# Binding an Acidic Helical Surface with a Nanobody

How does a binder grip exposed hydrocarbon surrounded by carboxylates that prefer to stay in water? That is the problem at this largely helical site on a DUF2493 domain-containing protein from Planctomycetales.

Target: MKVLVCGSRGWTRKDLIFDQLQLLEGEVIVIHGAARGADTHAGEVAEELNFDVFACPADWKRYGRAAGIIRNRQMLDDYQPELVLAFVRNWGRSPGSRHTVDLALQRGLDVRVFDEAGPLEVEL

Starting nanobody: QVKLEESGGGSVQTGGSLRLTCAASGRTVSLITMGWFRQAPGKEREFVSGINEKFGYTGYADSVKGRFTISRDNAKNTVDLQMNSLKPEDTAIYYCAADDRVVRLFRAEEYEYWGQGTQVTVSS

In silico complex, binder last:
């Protein structure tokens, strides 16, 4: 199973990431964008669970301010994950994570979004 | 080389309480994951509760949430399961399990170390 993790650079709750990742069955591959916060914490949790991890940093030098969005689309295209997990501190103020979630939903992927209080219901 | 020994089992009436203790001994090993499983006659072994010390996570099976509390004493190398409001459905052999790595709490097959089990019987 391939799972993409995204979210806020201010995300600190590794226990909430662990809760979601440890529920996944079988062999798990975690893909993330190598940003601080949710991405880096997901990588750490996945490594401790002995999952494979692919870190996909953005090319800020080449694409400037668009690099994060381009990288997020490339992760969806290149890895074709079955599941997207988003860990956001403030859904209304997380445009990069919202873009990735919207794109994943448009593709019919399983998408689960959390803030520090728990799961959020999101729609296209 | 790690030895787990359960204690505190026995017989109680419906609504009663029991406290199970698991003591770890043997080589000095940092046990990152500790938990409790149970097996009723004719059923498969099932997860009851577990603790992950690395990420500060405590998990419970839905059937025991609000009635059972797991706790750990690192100084004594013990993990306890306080079982309140016991029901006949809680009747089983209770096993302590542990691993020196981060594992998926609900997956019995991922734990390396196991106790011999202690019988809990809840009568009507």
């Amino acid at each position: 199973m391939k799972v993409l993790v995204c979210g806020s650079r201010g995300w600190t709750r590794k226990d909430l990431i662990f809760d979601q990742l440890q529920l996944l069955e079988g062999e798990v591959i975690v893909i993330h964008g190598a940003a601080r916060g949710a991405d880096t914490h997901a990588g750490e949790v996945a490594e401790e669970l002995n999952f494979d991890v692919f870190a996909c940093p953005a090319d800020w030098k080449r694409y400037g301010r668009a690099a994060g969005i381009i990288r997020n689309r490339q992760m969806l295209d290149d890895y074709q994950p079955e599941l997207v997990l988003a860990f956001v501190r403030n859904w209304g103020r997380s445009p990069g994570s919202r873009h990735t979630v919207d794109l994943a939903l448009q593709r019919g992927l399983d998408v689960r979004v959390f803030d520090e209080a728990g799961p959020l219901e999101v729609e296209l | 080389q790690v030895k787990l020994e359960e204690s505190g089992g026995g017989s109680v009436q419906t609504g009663g309480s029991l406290r199970l203790t698991c003591a770890a001994s043997g080589r000095t090993v940092s046990l990152i994951t500790m938990g409790w499983f149970r097996q009723a006659p004719g059923k498969e072994r099932e997860f009851v509760s577990g603790i992950n010390e690395k990420f500060g996570y405590t998990g419970y099976a839905d059937s025991v949430k609000g009635r059972f509390t797991i706790s750990r004493d690192n100084a004594k190398n013990t993990v306890d399961l306080q079982m309140n409001s016991l029901k006949p459905e809680d009747t089983a052999i209770y096993y302590c399990a542990a691993d020196d790595r981060v594992v998926r709490l609900f997956r019995a097959e991922e734990y390396e170390y196991w106790g011999q089990g202690t019988q809990v019987t809840v009568s009507s």

Every structure and outcome here comes from computational prediction, not measurement. Numbering is sequential along each chain, with no antibody scheme. Residues belong to the binder unless assigned to the target, and the reference is the best design so far.

## Leucine in place of Tyr57, tryptophan in place of Arg104

Q: Is it correct that the Leu57/Trp104 mutant outperforms the starting design in predicted binding?

A: Incorrect; it underperforms badly. Tyr57 lies against target Phe18 and hydrogen-bonds to target Asp19, while Arg104 bonds to the target backbone at Leu24 and Gly26. The mutant cannot be placed reliably, perhaps because it gives up these polar anchors.

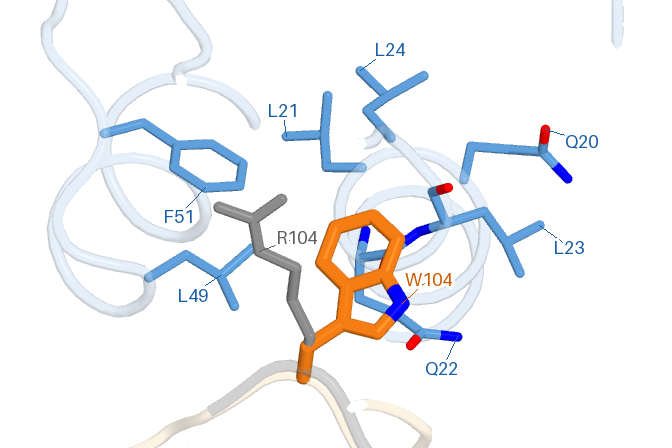
Tryptophan (orange) in place of Arg104 (gray), overlaid on the reference pose, with target residues including Gln22, Leu24 and Phe51 in blue. Each close-up shows one of several predicted models, with close polar atoms joined by dashes; the text goes by what most predictions agree on, which may be fewer bonds.

## Proline in place of Val102

Q: True or false: Pro102 weakens predicted binding.

A: True, greatly. Val102 touches target Phe18, Glu48 and Leu49, and proline keeps only the glutamate. Losing both hydrophobic partners is the likely cost.

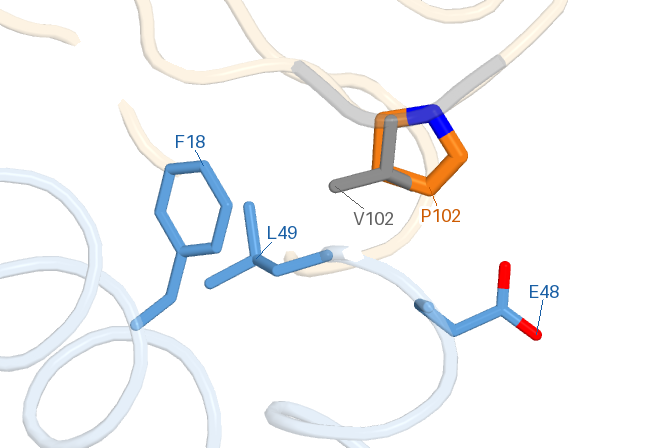
Proline in place of Val102, near target Phe18, Glu48 and Leu49.

## Phenylalanine in place of both Val102 and Leu105

Q: A colleague expects the Phe102/Phe105 mutant to bind more poorly. Does the prediction agree?

A: Yes, by a wide margin. Both original side chains meet target Phe18. Two added rings may crowd it, though no dependable pose emerges to show this.

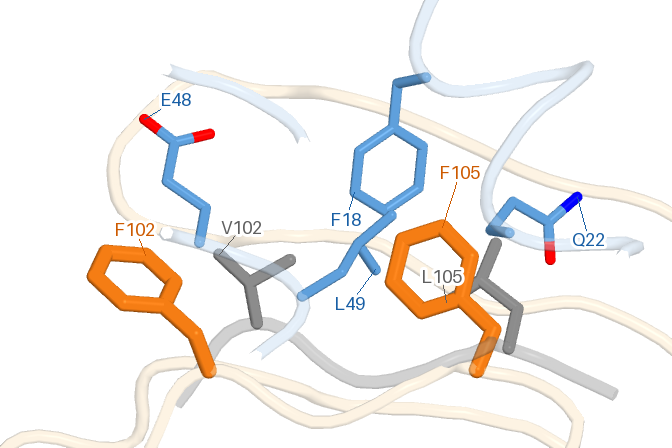
Phenylalanine in place of Val102 and Leu105, near target Phe18, Gln22 and Leu49.

## Leucine in place of Val102

Q: Is the Leu102 mutant a weaker or stronger partner?

A: Weaker, the prediction suggests. Leucine keeps valine's partners, but Asn52 leaves target Phe18 and Phe55 picks up target Asp15. The longer side chain may nudge the neighbouring CDR2 loop out of position.

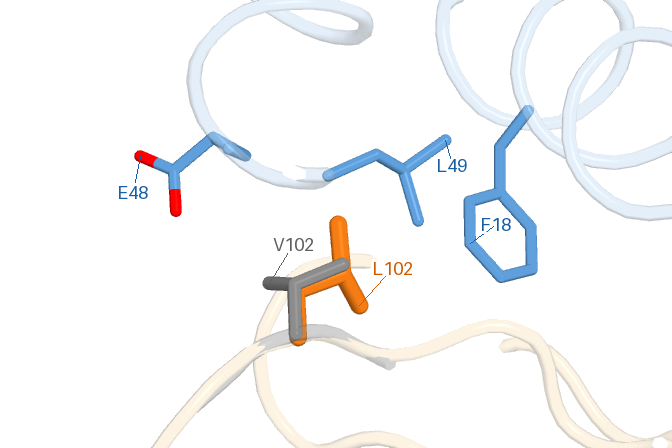
Leucine in place of Val102, near target Phe18, Glu48 and Leu49.

## Leucine in place of Phe55, asparagine in place of Leu105

Q: Does the Leu55/Asn105 mutant improve computed binding?

A: No, it is a large regression. Phe55 spans target Lys14, Phe18, Glu44, Val45 and Glu48; of these, leucine reaches only Phe18 and Val45. Position 105 keeps its backbone bond to target Gln22 but, like Asn52, loses target Phe18. A new hydrogen bond from Tyr57 to target Gln22 apparently cannot compensate.

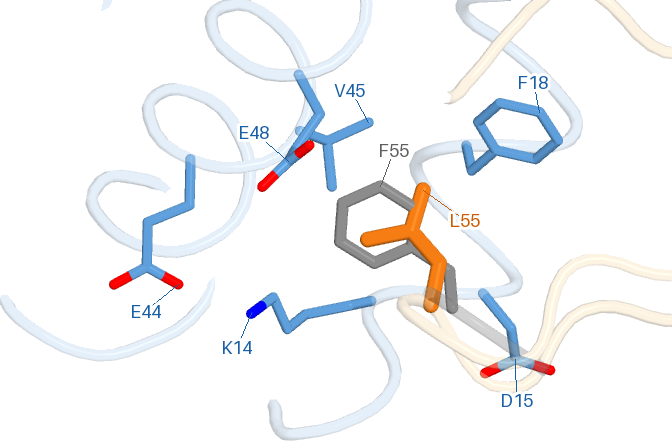
Leucine in place of Phe55, near target Lys14, Phe18, Val45 and Glu48.

## Proline in place of Lys54

Q: Might Pro54 make this a weaker binder?

A: Yes, far weaker in the prediction. Lys54 rests against target Glu48, whose charge complements its own. Proline makes no lasting contact, and Asn52 loses target Phe18, suggesting that the constrained backbone also disturbs the loop.

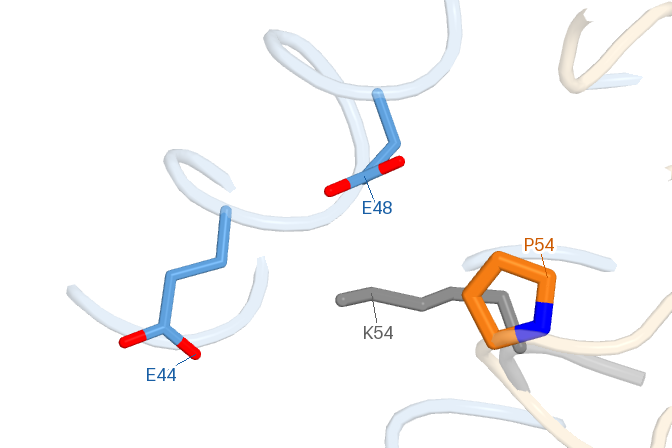
Proline in place of Lys54, near target Glu44 and Glu48.

## Lysine in place of Val102, threonine in place of Arg104

Q: Is it correct that the Lys102/Thr104 mutant outperforms the reference?

A: Incorrect; its predicted binding falls far short. No trustworthy pose emerges. Lysine would bring charge beside target Phe18 and Leu49, and threonine is probably too short for arginine's bonds to the target backbone.

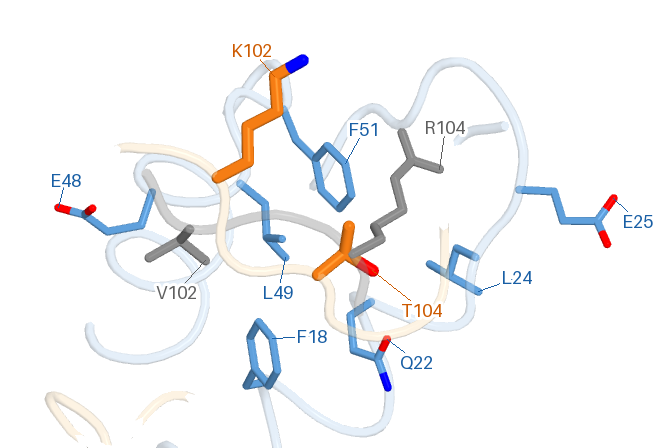
Lysine in place of Val102 and threonine in place of Arg104, overlaid on the reference pose near target Phe18, Leu49 and Phe51.

## Arginine in place of Tyr57, isoleucine in place of Val102

Q: True or false: Arg57 with Ile102 weakens modelled binding.

A: True, severely. Arginine trades tyrosine's hydrogen bond for salt bridges to target Asp15 and Asp19, but sits near the positive target Arg13. Isoleucine keeps valine's partners, while Phe55 shifts from target Glu48 to target Asp15. Repulsion, crowding or both may outweigh the bridges.

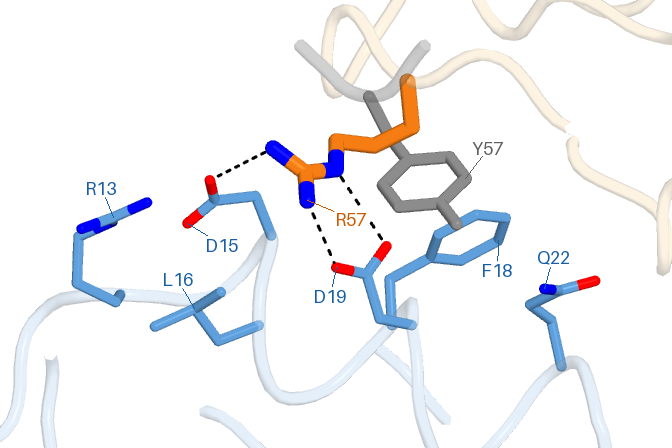
Arginine in place of Tyr57, near target Arg13, Asp15 and Asp19.

## Glycine in place of Phe106

Q: My colleague thinks the Gly106 mutant binds more poorly. Is that so?

A: No, it is predicted to bind more strongly, and it becomes the reference. Phe106 leans on target Gln22 and Leu23, whereas glycine only grazes the glutamine. The contacts do not explain the gain; glycine's flexibility may let CDR3 settle more comfortably.

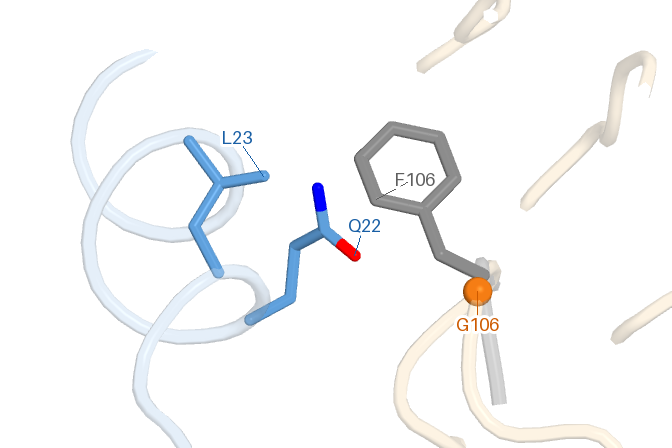
Glycine in place of Phe106, near target Gln22 and Leu23.

## Leucine in place of Phe55, isoleucine in place of Val102

Q: Does the Leu55/Ile102 mutant improve on the new reference?

A: No, predicted binding regresses sharply. Isoleucine preserves valine's contacts, but leucine keeps only target Phe18, giving up target Lys14, Val45 and Glu48. Asn52 also loses target Phe18. The missing ring is a plausible cause, though neither edit is tested alone.

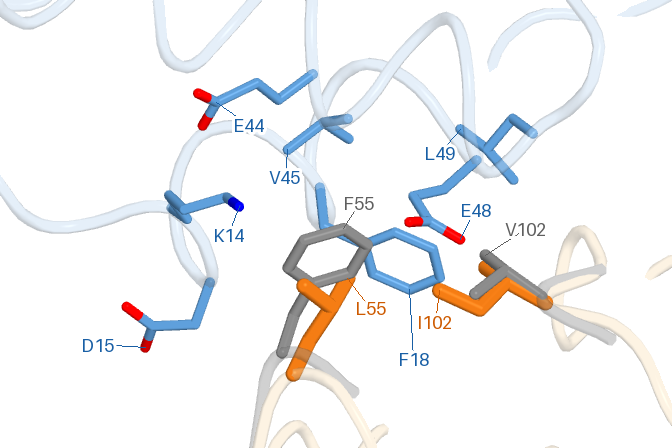
Leucine in place of Phe55 and isoleucine in place of Val102, near target Phe18, Val45 and Leu49.

## Leucine in place of both Phe55 and Arg104

Q: Is the Leu55/Leu104 mutant a weaker or stronger partner?

A: Much weaker, as modelled, with no convincing pose. Leucine offers neither phenylalanine's broad face nor arginine's hydrogen-bond donors, so two separate footholds probably suffer together.

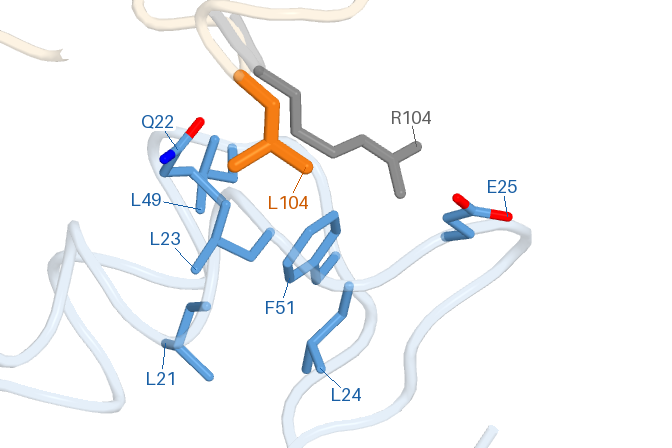
Leucine in place of Arg104, overlaid on the reference pose near target Gln22, Leu24 and Phe51.

## Phenylalanine in place of Leu105, lysine in place of Arg107

Q: Could you tell me whether Phe105 with Lys107 makes a weaker binder?

A: Yes, a far weaker one is predicted. Lys107 forms a salt bridge with target Glu25, which arginine only brushes. Phe105 keeps target Phe18 and the backbone bond to target Gln22 but no longer nestles against that glutamine. Tyr57 loses target Asp19 and Asn52 loses target Phe18, suggesting a wider disturbance.

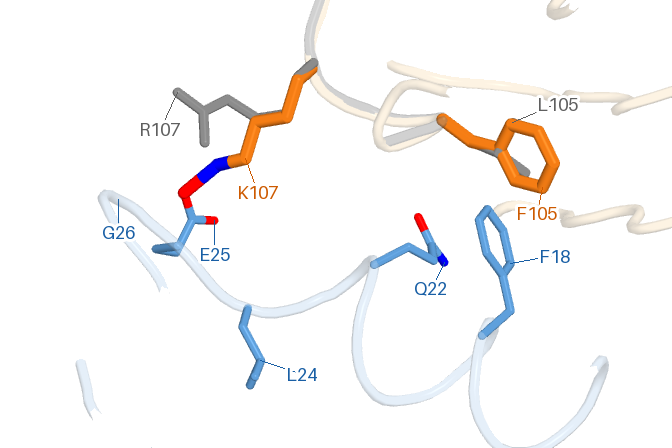
Phenylalanine in place of Leu105 and lysine in place of Arg107, near target Phe18, Gln22 and Glu25.

## Phenylalanine in place of Leu105

Q: Is it correct that the Phe105 mutant outperforms the reference?

A: Incorrect; its computed binding is far poorer. Leucine fits against target Phe18 and Gln22, while the mutant finds no reliable pose. The ring may be too bulky, which could also account for both double mutants containing it.

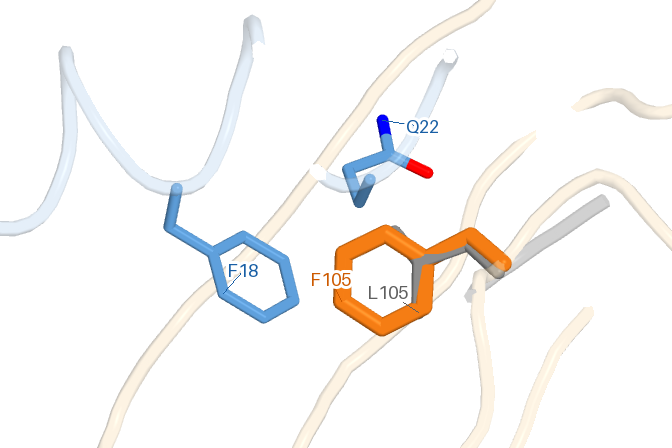
Phenylalanine in place of Leu105, near target Phe18 and Gln22.

## Isoleucine in place of Val103

Q: True or false: Ile103 weakens binding.

A: False; predicted binding barely shifts, and the reference stands. Either side chain merely skims target Phe18 and Leu49, so the extra carbon seems to matter little.

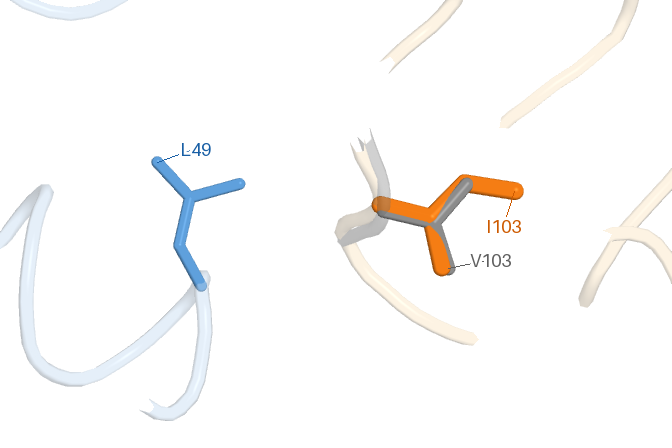
Isoleucine in place of Val103, near target Leu49.

## Serine in place of Thr33, isoleucine in place of Val103

Q: Does the Ser33/Ile103 mutant bind more poorly, as my colleague suspects?

A: No, stronger binding is predicted, and both edits are kept. Position 33, in CDR1, makes no steady contact before or after, and Ile103 still only skims target Phe18 and Leu49. Since Ile103 alone is neutral, serine probably contributes, by itself or jointly. The contacts do not show how.

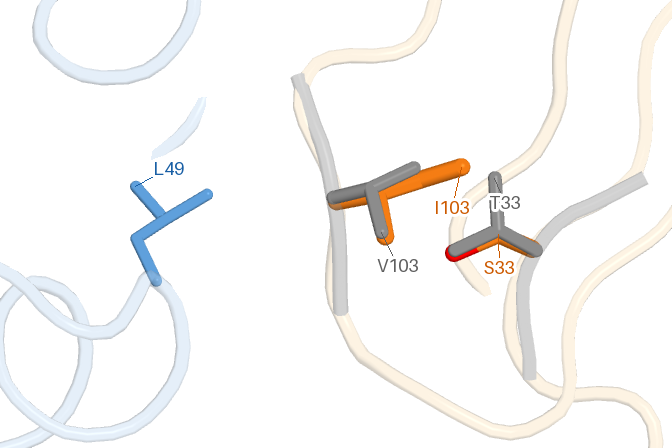
Serine in place of Thr33 and isoleucine in place of Val103, with target Leu49.

## What this target wants

The best design carries Ser33, Ile103 and Gly106. It has a confidently modelled interface and is predicted to bind far better than the start.

Final nanobody: QVKLEESGGGSVQTGGSLRLTCAASGRTVSLISMGWFRQAPGKEREFVSGINEKFGYTGYADSVKGRFTISRDNAKNTVDLQMNSLKPEDTAIYYCAADDRVIRLGRAEEYEYWGQGTQVTVSS

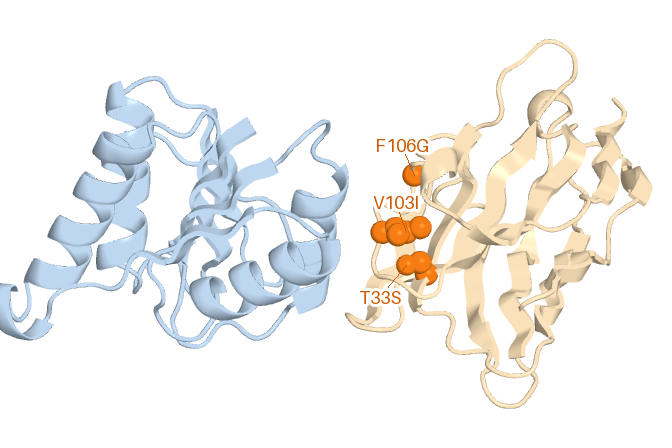
The final complex, with the target pale blue, the binder pale orange and the changed side chains as orange spheres.

The predictions favor a close fit around target Phe18: aromatic rings at 55 and 57, compact valine at 102 and leucine at 105, with Asn52 alongside. Polar anchors surround this core. Lys54 pairs with target Glu48, Tyr57 bonds to target Asp19, the backbone of Leu105 to target Gln22, and Arg104 to the target's loop backbone. The case for Phe55, Tyr57 and Arg104 rests on their contacts and on paired edits only.

The predictions disfavor proline at 54 or 102, extra bulk at 102 or 105, and salt bridges gained at the expense of existing contacts. They favor leaving the core intact and using smaller side chains outside it, at 106 and probably 33.